# Nanobody variants against a Ciona fatty acid-binding protein

The target is the brain-like fatty acid-binding protein from Ciona.

Target sequence: MAAALNGVWKIKTSENFDEYMKALGVNFALRKLGNLAKPVLTIKIEGNEVFLKSVSTARNIETKCTIGVEWDEATPDGRKCKSIMTWDGSKLVQVQKWDGKQTTVTRYLKDGNLEMDLEIDDIKAHRVYEKSE

Starting nanobody, numbered sequentially along the chain: QVQLVESGGGLVQPGGSLRLSCVDSRSSSDYVARNWYRQAPGKERELVAALFTFGTTLYADSVKGRFTISRDNAKNTVYLQMRDLKPEDTAVYYCNLEARKPGARNPWGQGTQVTVSS

Predicted structure:
């Protein structure tokens, strides 16, 4: 069932993402670029190894990690985080911590779509990706 | 010490061209973007163009196809080439650096006036 997230996914909808980026401290021009981007996300999970690739006209971003193993993550928006990826049932949960702050990104399937919940403090954003292939 | 110095503004007729310059006296990897903003009388400051360190550019819809942002790395100078200028382009134009690290300070220039009038 972990393999159910595997695939190539294209962005379909995005709600409240600007407010999420603002809460992360992302500056205006980079937020504007992020809001206009239409990323294609590749997910490849093999055992405990996770590969995430996001491709857009704005930027290409790759992440590799091992489930349950904390790693040092340099985010595209300039944060240096201690990050961990875990399973909560069938949901893939990524926690990023930096400078006494924390954000959680949760990826899961719903009705054949990849759902992404992004949370910091009381701010919640939601993005939906549909299967590209 | 001068950090950002804009130049190249002035009075121009509709349809004319101007090239704005911004000298960035600091060479630093601390910035992710070099931007031009403008502010017309009675309006809020708006992003006109951005040049990101990874090569991507971004333009306001109102200037797409008419304005071009570029950089001369040897001179640490960012340009805004403005063509087919319209009265609506009349504003003070500001150069701005956007910090890579969230929450860090973003330097601003003092601005240069562009007036498009017949």
């Amino acid at each position: 069932m972990a393999a159910a997230l595997n695939g190539v996914w294209k962005i379909k909808t995005s709600e409240n993402f600007d407010e999420y980026m603002k809460a992360l401290g992302v500056n205006f021009a980079l937020r504007k670029l992020g809001n206009l981007a239409k990323p294609v996300l590749t997910i490849k999970i093999e055992g405990n190894e996770v590969f995430l690739k996001s491709v857009s006209t704005a930027r290409n971003i790759e992440t590799k990690c091992t489930i349950g193993v904390e790693w040092d993550e340099a985010t595209p928006d300039g944060r240096k985080c201690k990050s961990i990826m875990t399973w909560d049932g069938s949901k893939l949960v990524q926690v990023q911590k930096w400078d006494g702050k924390q954000t959680t990104v949760t990826r899961y399937l719903k009705d054949g779509n990849l759902e992404m919940d992004l949370e910091i403090d009381d701010i919640k954003a939601h993005r939906v990706y549909e299967k590209s292939e | 010490q001068v950090q950002l110095v804009e130049s190249g503004g002035g009075l121009v007729q509709p349809g004319g061209s101007l090239r704005l310059s911004c000298v960035d006296s600091r060479s630093s990897s601390d910035y992710v973007a070099r931007n031009w903003y403008r502010q017309a009388p009675g309006k809020e400051r708006e992003l006109v163009a951005a040049l990101f360190t990874f090569g991507t550019t971004l333009y306001a819809d109102s200037v797409k196809g008419r304005f071009t942002i570029s950089r001369d790395n040897a001179k640490n100078t960012v340009y805004l080439q403005m063509r087919d200028l319209k009265p609506e382009d009349t504003a003070v134009y500001y150069c701005n650096l956007e910090a890579r690290k969230p929450g860090a300070r973003n330097p601003w220039g003092q601005g240069t006036q562009v007036t498009v009038s017949s």

All structures and effects on binding described here are estimates from a computational model, not experimental measurements.

## T56I

Binder Thr56, in CDR2, lies against target Leu33 and hydrogen bonds to the backbone of target Ala58. With isoleucine here, the variant scores far below the starting sequence, which remains the parent. The model cannot place the variant reliably. Isoleucine is branched like threonine but has no hydroxyl, so the lost hydrogen bond and added bulk are plausible causes.

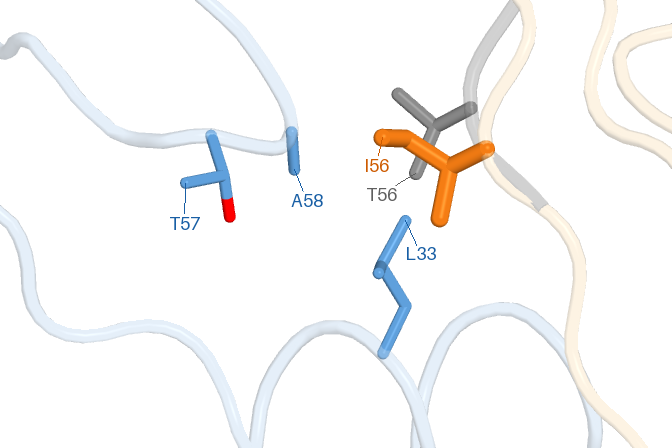
T56I beside target Leu33, Thr57 and Ala58, with the old side chain gray, the new one orange and target residues blue. Here and below, any dashes link polar atoms that lie close in one sampled model; only those that persist from model to model count as bonds in the text.

## R100Y

Arg100, in the binder's CDR3, only grazes target Asp77 and Gly78. The swap to tyrosine scores about level with the parent sequence and is not kept. The ring rests more fully against both residues, while binder Pro102 loses its contact with Gly78. One contact may simply replace another.

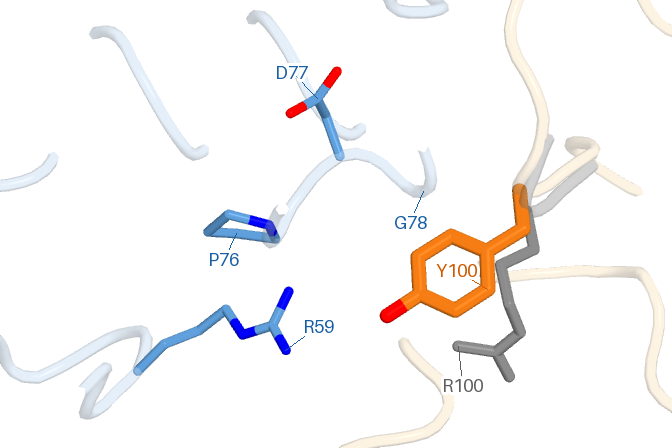
R100Y with target Arg59, Pro76, Asp77 and Gly78.

## L58R/A99S

Binder Leu58, in CDR2, leans on target Lys32, and the backbone of Ala99, in CDR3, hydrogen bonds to target Asn27. Changing them to arginine and serine gives a variant that underperforms heavily in silico. No dependable binding geometry emerges. Arginine would put a positive charge beside Lys32, but this variant cannot separate the two swaps.

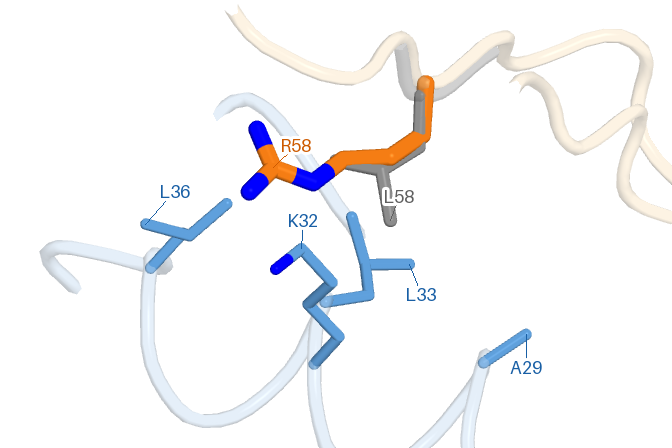
L58R overlaid on the parent pose, near target Ala29, Lys32, Leu33 and Leu36.

## R100W

Tryptophan replaces binder Arg100, which has only marginal contact with target Asp77 and Gly78. The variant outperforms the parent sequence in silico and takes its place.

The indole covers Asp77 and Gly78 and also reaches Leu30 on the target helix. Binder Phe54 gains contact with Leu30, and Thr56 with target Ala58, although binder Pro102 leaves Gly78 and Asn106 loses its hydrogen bond to target Asn27. Since tyrosine did not reach Leu30, the benefit probably comes from the larger ring burying that hydrophobic side chain.

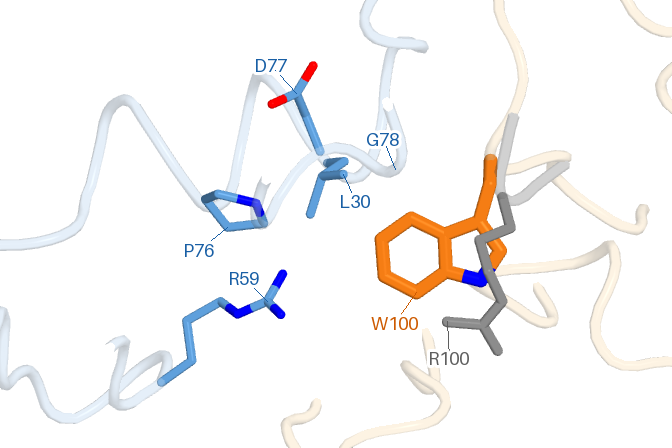
R100W with target Leu30, Arg59, Pro76, Asp77 and Gly78.

## E98L

Binder Glu98, in CDR3, contacts target Asn27 and Ala29 and hydrogen bonds to the backbone of Ala29 and Leu30. The leucine variant is predicted to bind much more weakly, and its placement is uncertain. Backbone NH groups at the start of a helix lack partners within it, and a carboxylate suits them well. Leucine cannot accept such hydrogen bonds, which likely explains the drop.

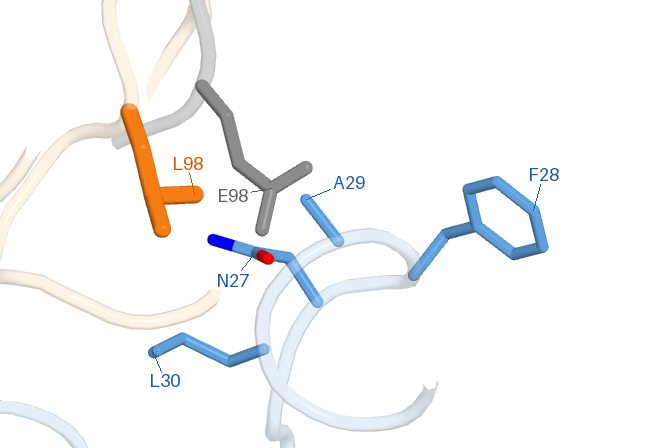
E98L with target Asn27, Phe28, Ala29 and Leu30.

## K101R/N106S

In the parent sequence, CDR3 residues Lys101 and Asn106 each brush target Asn27. With arginine and serine in their places, the variant is predicted to bind more tightly and becomes the new parent.

Arg101 forms a salt bridge with target Asp77 and hydrogen bonds to the backbone of target Leu24, Gly25 and Asp77, while its own backbone bonds to Asn27. It also comes near the like charge of target Arg79. Ser106 remains peripheral. A guanidinium group can engage several oxygens at once, which suits this site, but neither swap is tested alone, so the gain belongs to the pair.

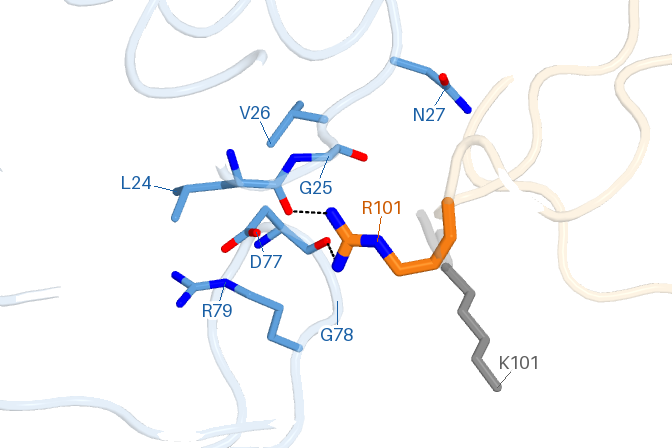
K101R with target Leu24, Gly25, Asn27, Asp77 and Arg79.

## F52S/S106R

Binder Phe52, in CDR2, sits against Ala29, Leu30 and Leu33 on the target helix, whereas Ser106 hardly meets target Asn27. Swapping them for serine and arginine sends the variant far below the parent sequence. The model finds no convincing complex. Serine would leave the hydrophobic patch largely uncovered, though Arg106 may also contribute.

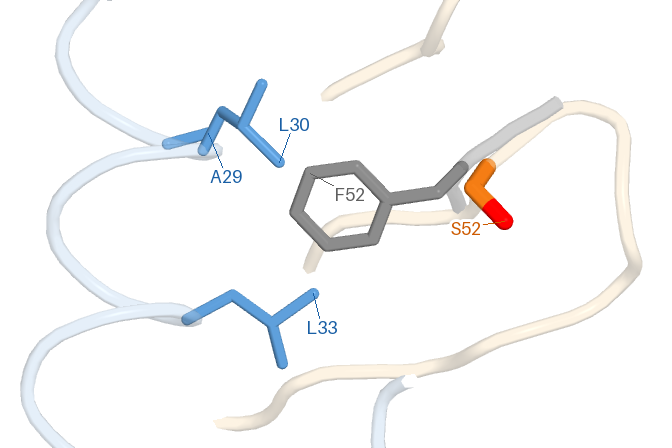
F52S overlaid on the parent pose, near target Ala29, Leu30 and Leu33.

## F52Q

Here binder Phe52 alone changes, to glutamine, at its contact with target Ala29, Leu30 and Leu33. Predicted binding is much weaker, and the orientation is unresolved. Changing this position is therefore enough to disrupt the modelled interface, probably because a flexible polar amide is a poor substitute for a flat ring against nonpolar side chains.

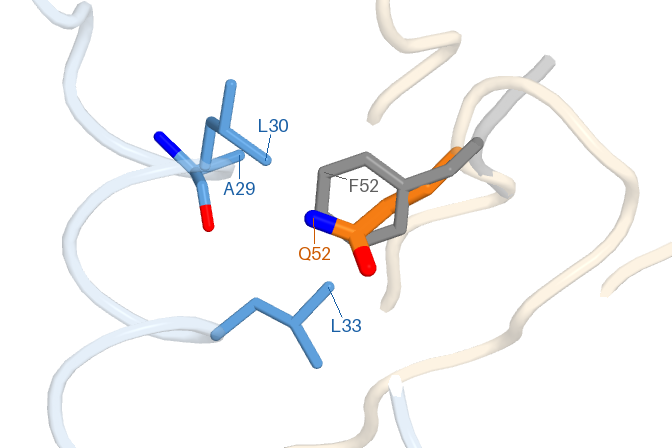
F52Q overlaid on the parent pose, near target Ala29, Leu30 and Leu33.

## A99E

Binder Ala99 holds target Asn27 through a backbone hydrogen bond. The glutamate variant scores below the parent sequence and is dropped. That bond survives, but neighboring Glu98 loses its packing against target Ala29 and its hydrogen bond to Leu30, bonding to the Phe28 backbone instead. The swap seems to act indirectly, by shifting Glu98 along the end of the helix.

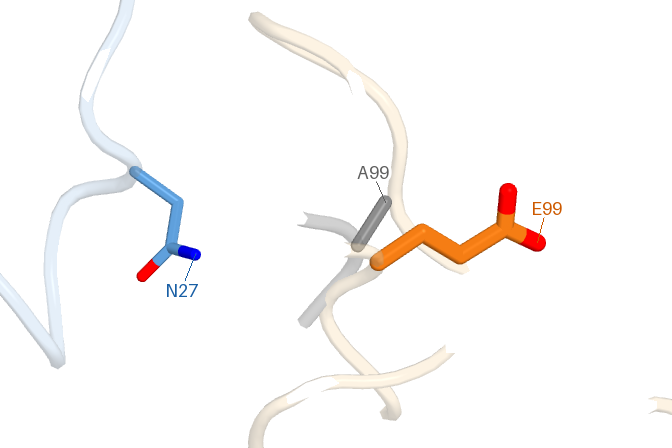
A99E beside target Asn27.

## E98M

Methionine replaces binder Glu98, which touches target Asn27 and bonds to the backbone of Ala29 and Leu30. The variant underperforms the parent sequence by a wide margin in silico, with no trustworthy pose. Methionine is unbranched and flexible, yet fares like leucine. This suggests that the site needs the carboxylate's hydrogen bonding and that similar length is insufficient.

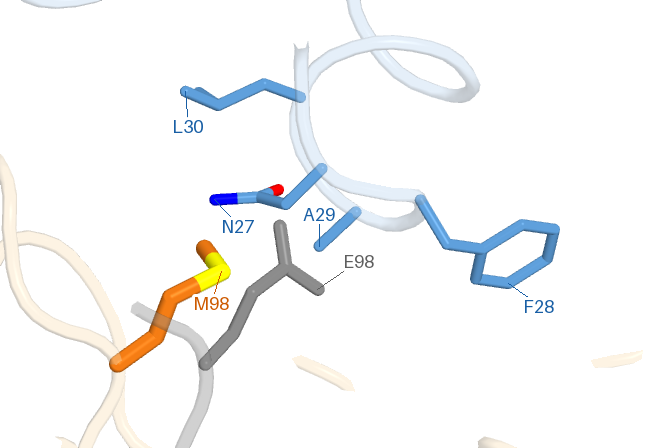
E98M with target Asn27, Phe28, Ala29 and Leu30.

## N35D/T56N

Binder Asn35, in CDR1, lightly touches target Ala29, while Thr56 contacts target Leu33 and bonds to the Ala58 backbone. The variant with aspartate and asparagine at these positions scores far below the parent sequence. It has no well-defined binding mode. Asparagine may not reproduce threonine's compact geometry, and aspartate may bring a poorly solvated charge into the interface; either could be responsible.

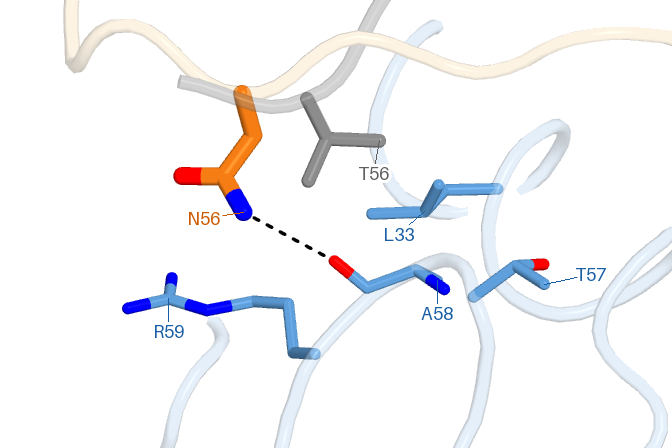
T56N with target Leu33, Thr57, Ala58 and Arg59.

## L58R

Binder Leu58, which rests against target Lys32, becomes arginine with no accompanying swap. The variant is predicted to bind far more weakly and cannot be positioned with confidence. Leucine can lie along the aliphatic stem of a lysine without meeting its charge. Arginine probably gives up that fit and adds repulsion.

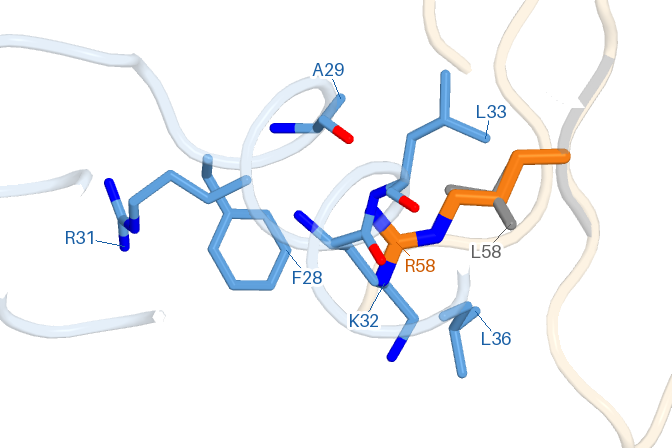
L58R overlaid on the parent pose, near target Phe28, Arg31, Lys32 and Leu33.

## A50H/R101L

Binder Ala50, in CDR2, just reaches target Ala29, and Arg101 pairs with target Asp77 while bonding to the nearby backbone. Introducing histidine and leucine, respectively, leaves the variant far below the parent sequence. The modelled complex is unreliable. Leucine cannot make arginine's polar contacts and histidine may crowd the helix, but their separate effects are unknown.

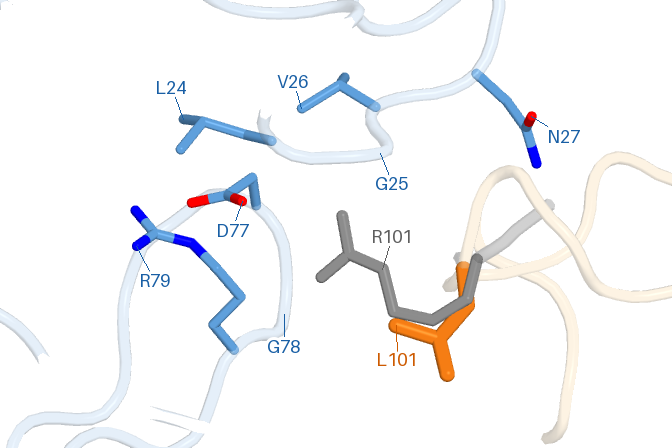
R101L overlaid on the parent pose, near target Leu24, Gly25, Asp77 and Arg79.

## A50T/A99L

Binder Ala50, at the edge of target Ala29, becomes threonine, and Ala99, whose backbone bonds to target Asn27, becomes leucine. In silico, the variant underperforms severely.

Thr50 still makes little contact, and Leu99 only skims Asn27, without the hydrogen bond. Binder Glu98 again trades its bond to target Leu30 for one to Phe28. Binder Leu47 also loses target Ala29, and Thr56 loses target Leu33. The larger side chains may together unseat the binder from the helix.

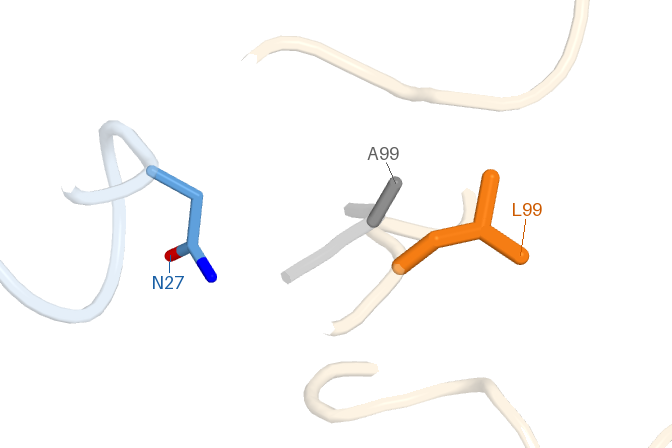
A99L beside target Asn27.

## P102H

Pro102, in the binder's CDR3, lies against Gly25 in a target loop. The histidine variant scores above the parent sequence and is carried forward. His102 keeps that contact and adds a hydrogen bond between its backbone and that of Gly25. Proline has no backbone NH, so the gain may owe more to supplying this donor than to the imidazole itself.

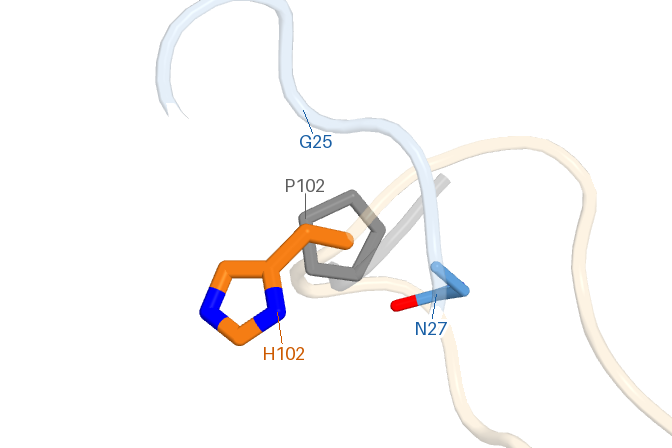
P102H with target Gly25 and Asn27.

## A99S

Serine alone replaces binder Ala99, whose backbone bonds to target Asn27. The variant is predicted to bind much more weakly than the parent sequence.

Ser99 retains the bond, but binder Arg101 loses its own backbone bond to Asn27. Binder Glu98 loses its packing against target Ala29 and shifts its hydrogen bond from Leu30 to Phe28, as in A99E. Even an added hydroxyl appears to disturb the loop, although the contacts do not explain why serine costs more than glutamate.

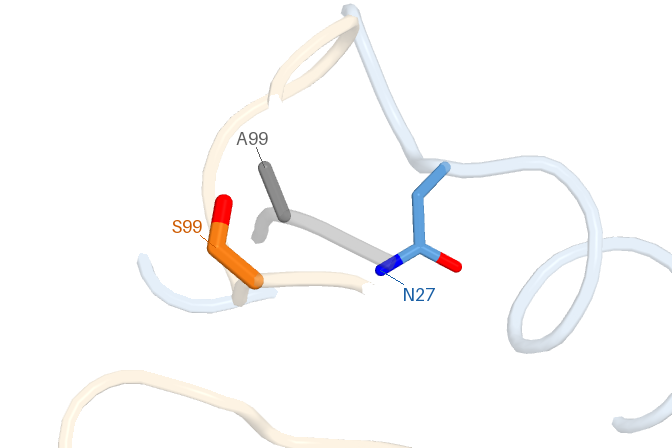
A99S beside target Asn27.

## F52G/S106R

Binder Phe52, which covers target Ala29, Leu30 and Leu33, becomes glycine, and Ser106, on the fringe of target Asn27, becomes arginine. The result scores far below the parent sequence, and no credible arrangement is found. Removing the ring likely leaves a gap over the helix, consistent with the other Phe52 variants. The effect of Arg106 alone remains unknown.

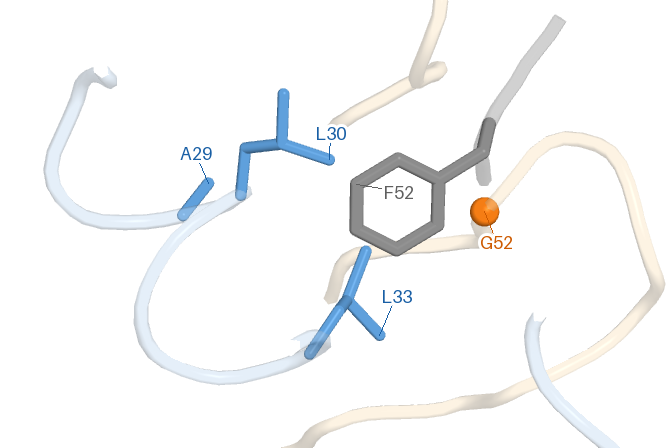
F52G with target Ala29, Leu30 and Leu33.

## R101P

Binder Arg101 forms a salt bridge with target Asp77, bonds to Asn27 and the backbone of Leu24 and Asp77, and lies against Gly25 and Arg79. With proline here, predicted binding is far weaker.

Pro101 contacts only target Gly78. Binder Glu98 and Trp100 both lose their contacts with target Leu30, and His102 loses its backbone bond to Gly25. Proline removes the charge and the hydrogen bond donors, and its rigid ring probably reshapes the surrounding loop.

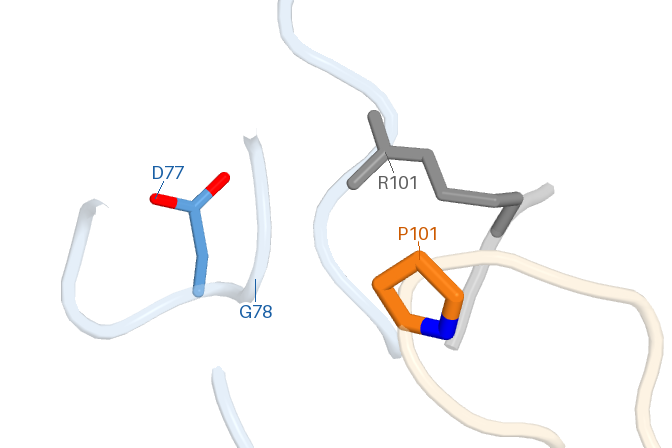
R101P with the parent overlaid on the variant's pose, near target Asp77 and Gly78.

## Final design and target preferences

The best design carries R100W/K101R/P102H/N106S, all in CDR3. It scores far above the starting nanobody, and its interface is predicted with confidence.

Final sequence: QVQLVESGGGLVQPGGSLRLSCVDSRSSSDYVARNWYRQAPGKERELVAALFTFGTTLYADSVKGRFTISRDNAKNTVYLQMRDLKPEDTAVYYCNLEAWRHGARSPWGQGTQVTVSS

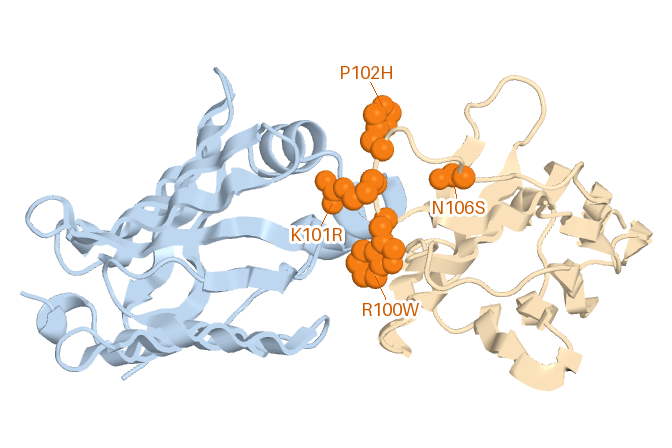
The final complex, with the target pale blue, the binder pale orange and side chains that differ from the start as orange spheres.

The predictions favor nonpolar coverage of the target helix from Phe28 to Leu33. Binder Phe52 lies over Ala29, Leu30 and Leu33, Leu58 sits beside Lys32, and compact Thr56 links Leu33 to the Ala58 backbone. Binder Phe54 and framework Tyr37 and Leu47 complete this surface, although they are never varied.

In CDR3, the predictions favor glutamate at 98 to cap the helix, alanine at 99, and a ring at 100 large enough to reach target Leu30. Arginine at 101 suits target Asp77 and the nearby backbone oxygens, and histidine at 102 offers a free backbone NH to target Gly25. Position 106 makes little contact, and its preference is unresolved.

The changes to avoid, on these predictions, are small or polar residues at binder position 52, isoleucine at 56, a positive charge at 58, hydrophobic replacements at 98, side chains larger than alanine at 99, and proline at 101.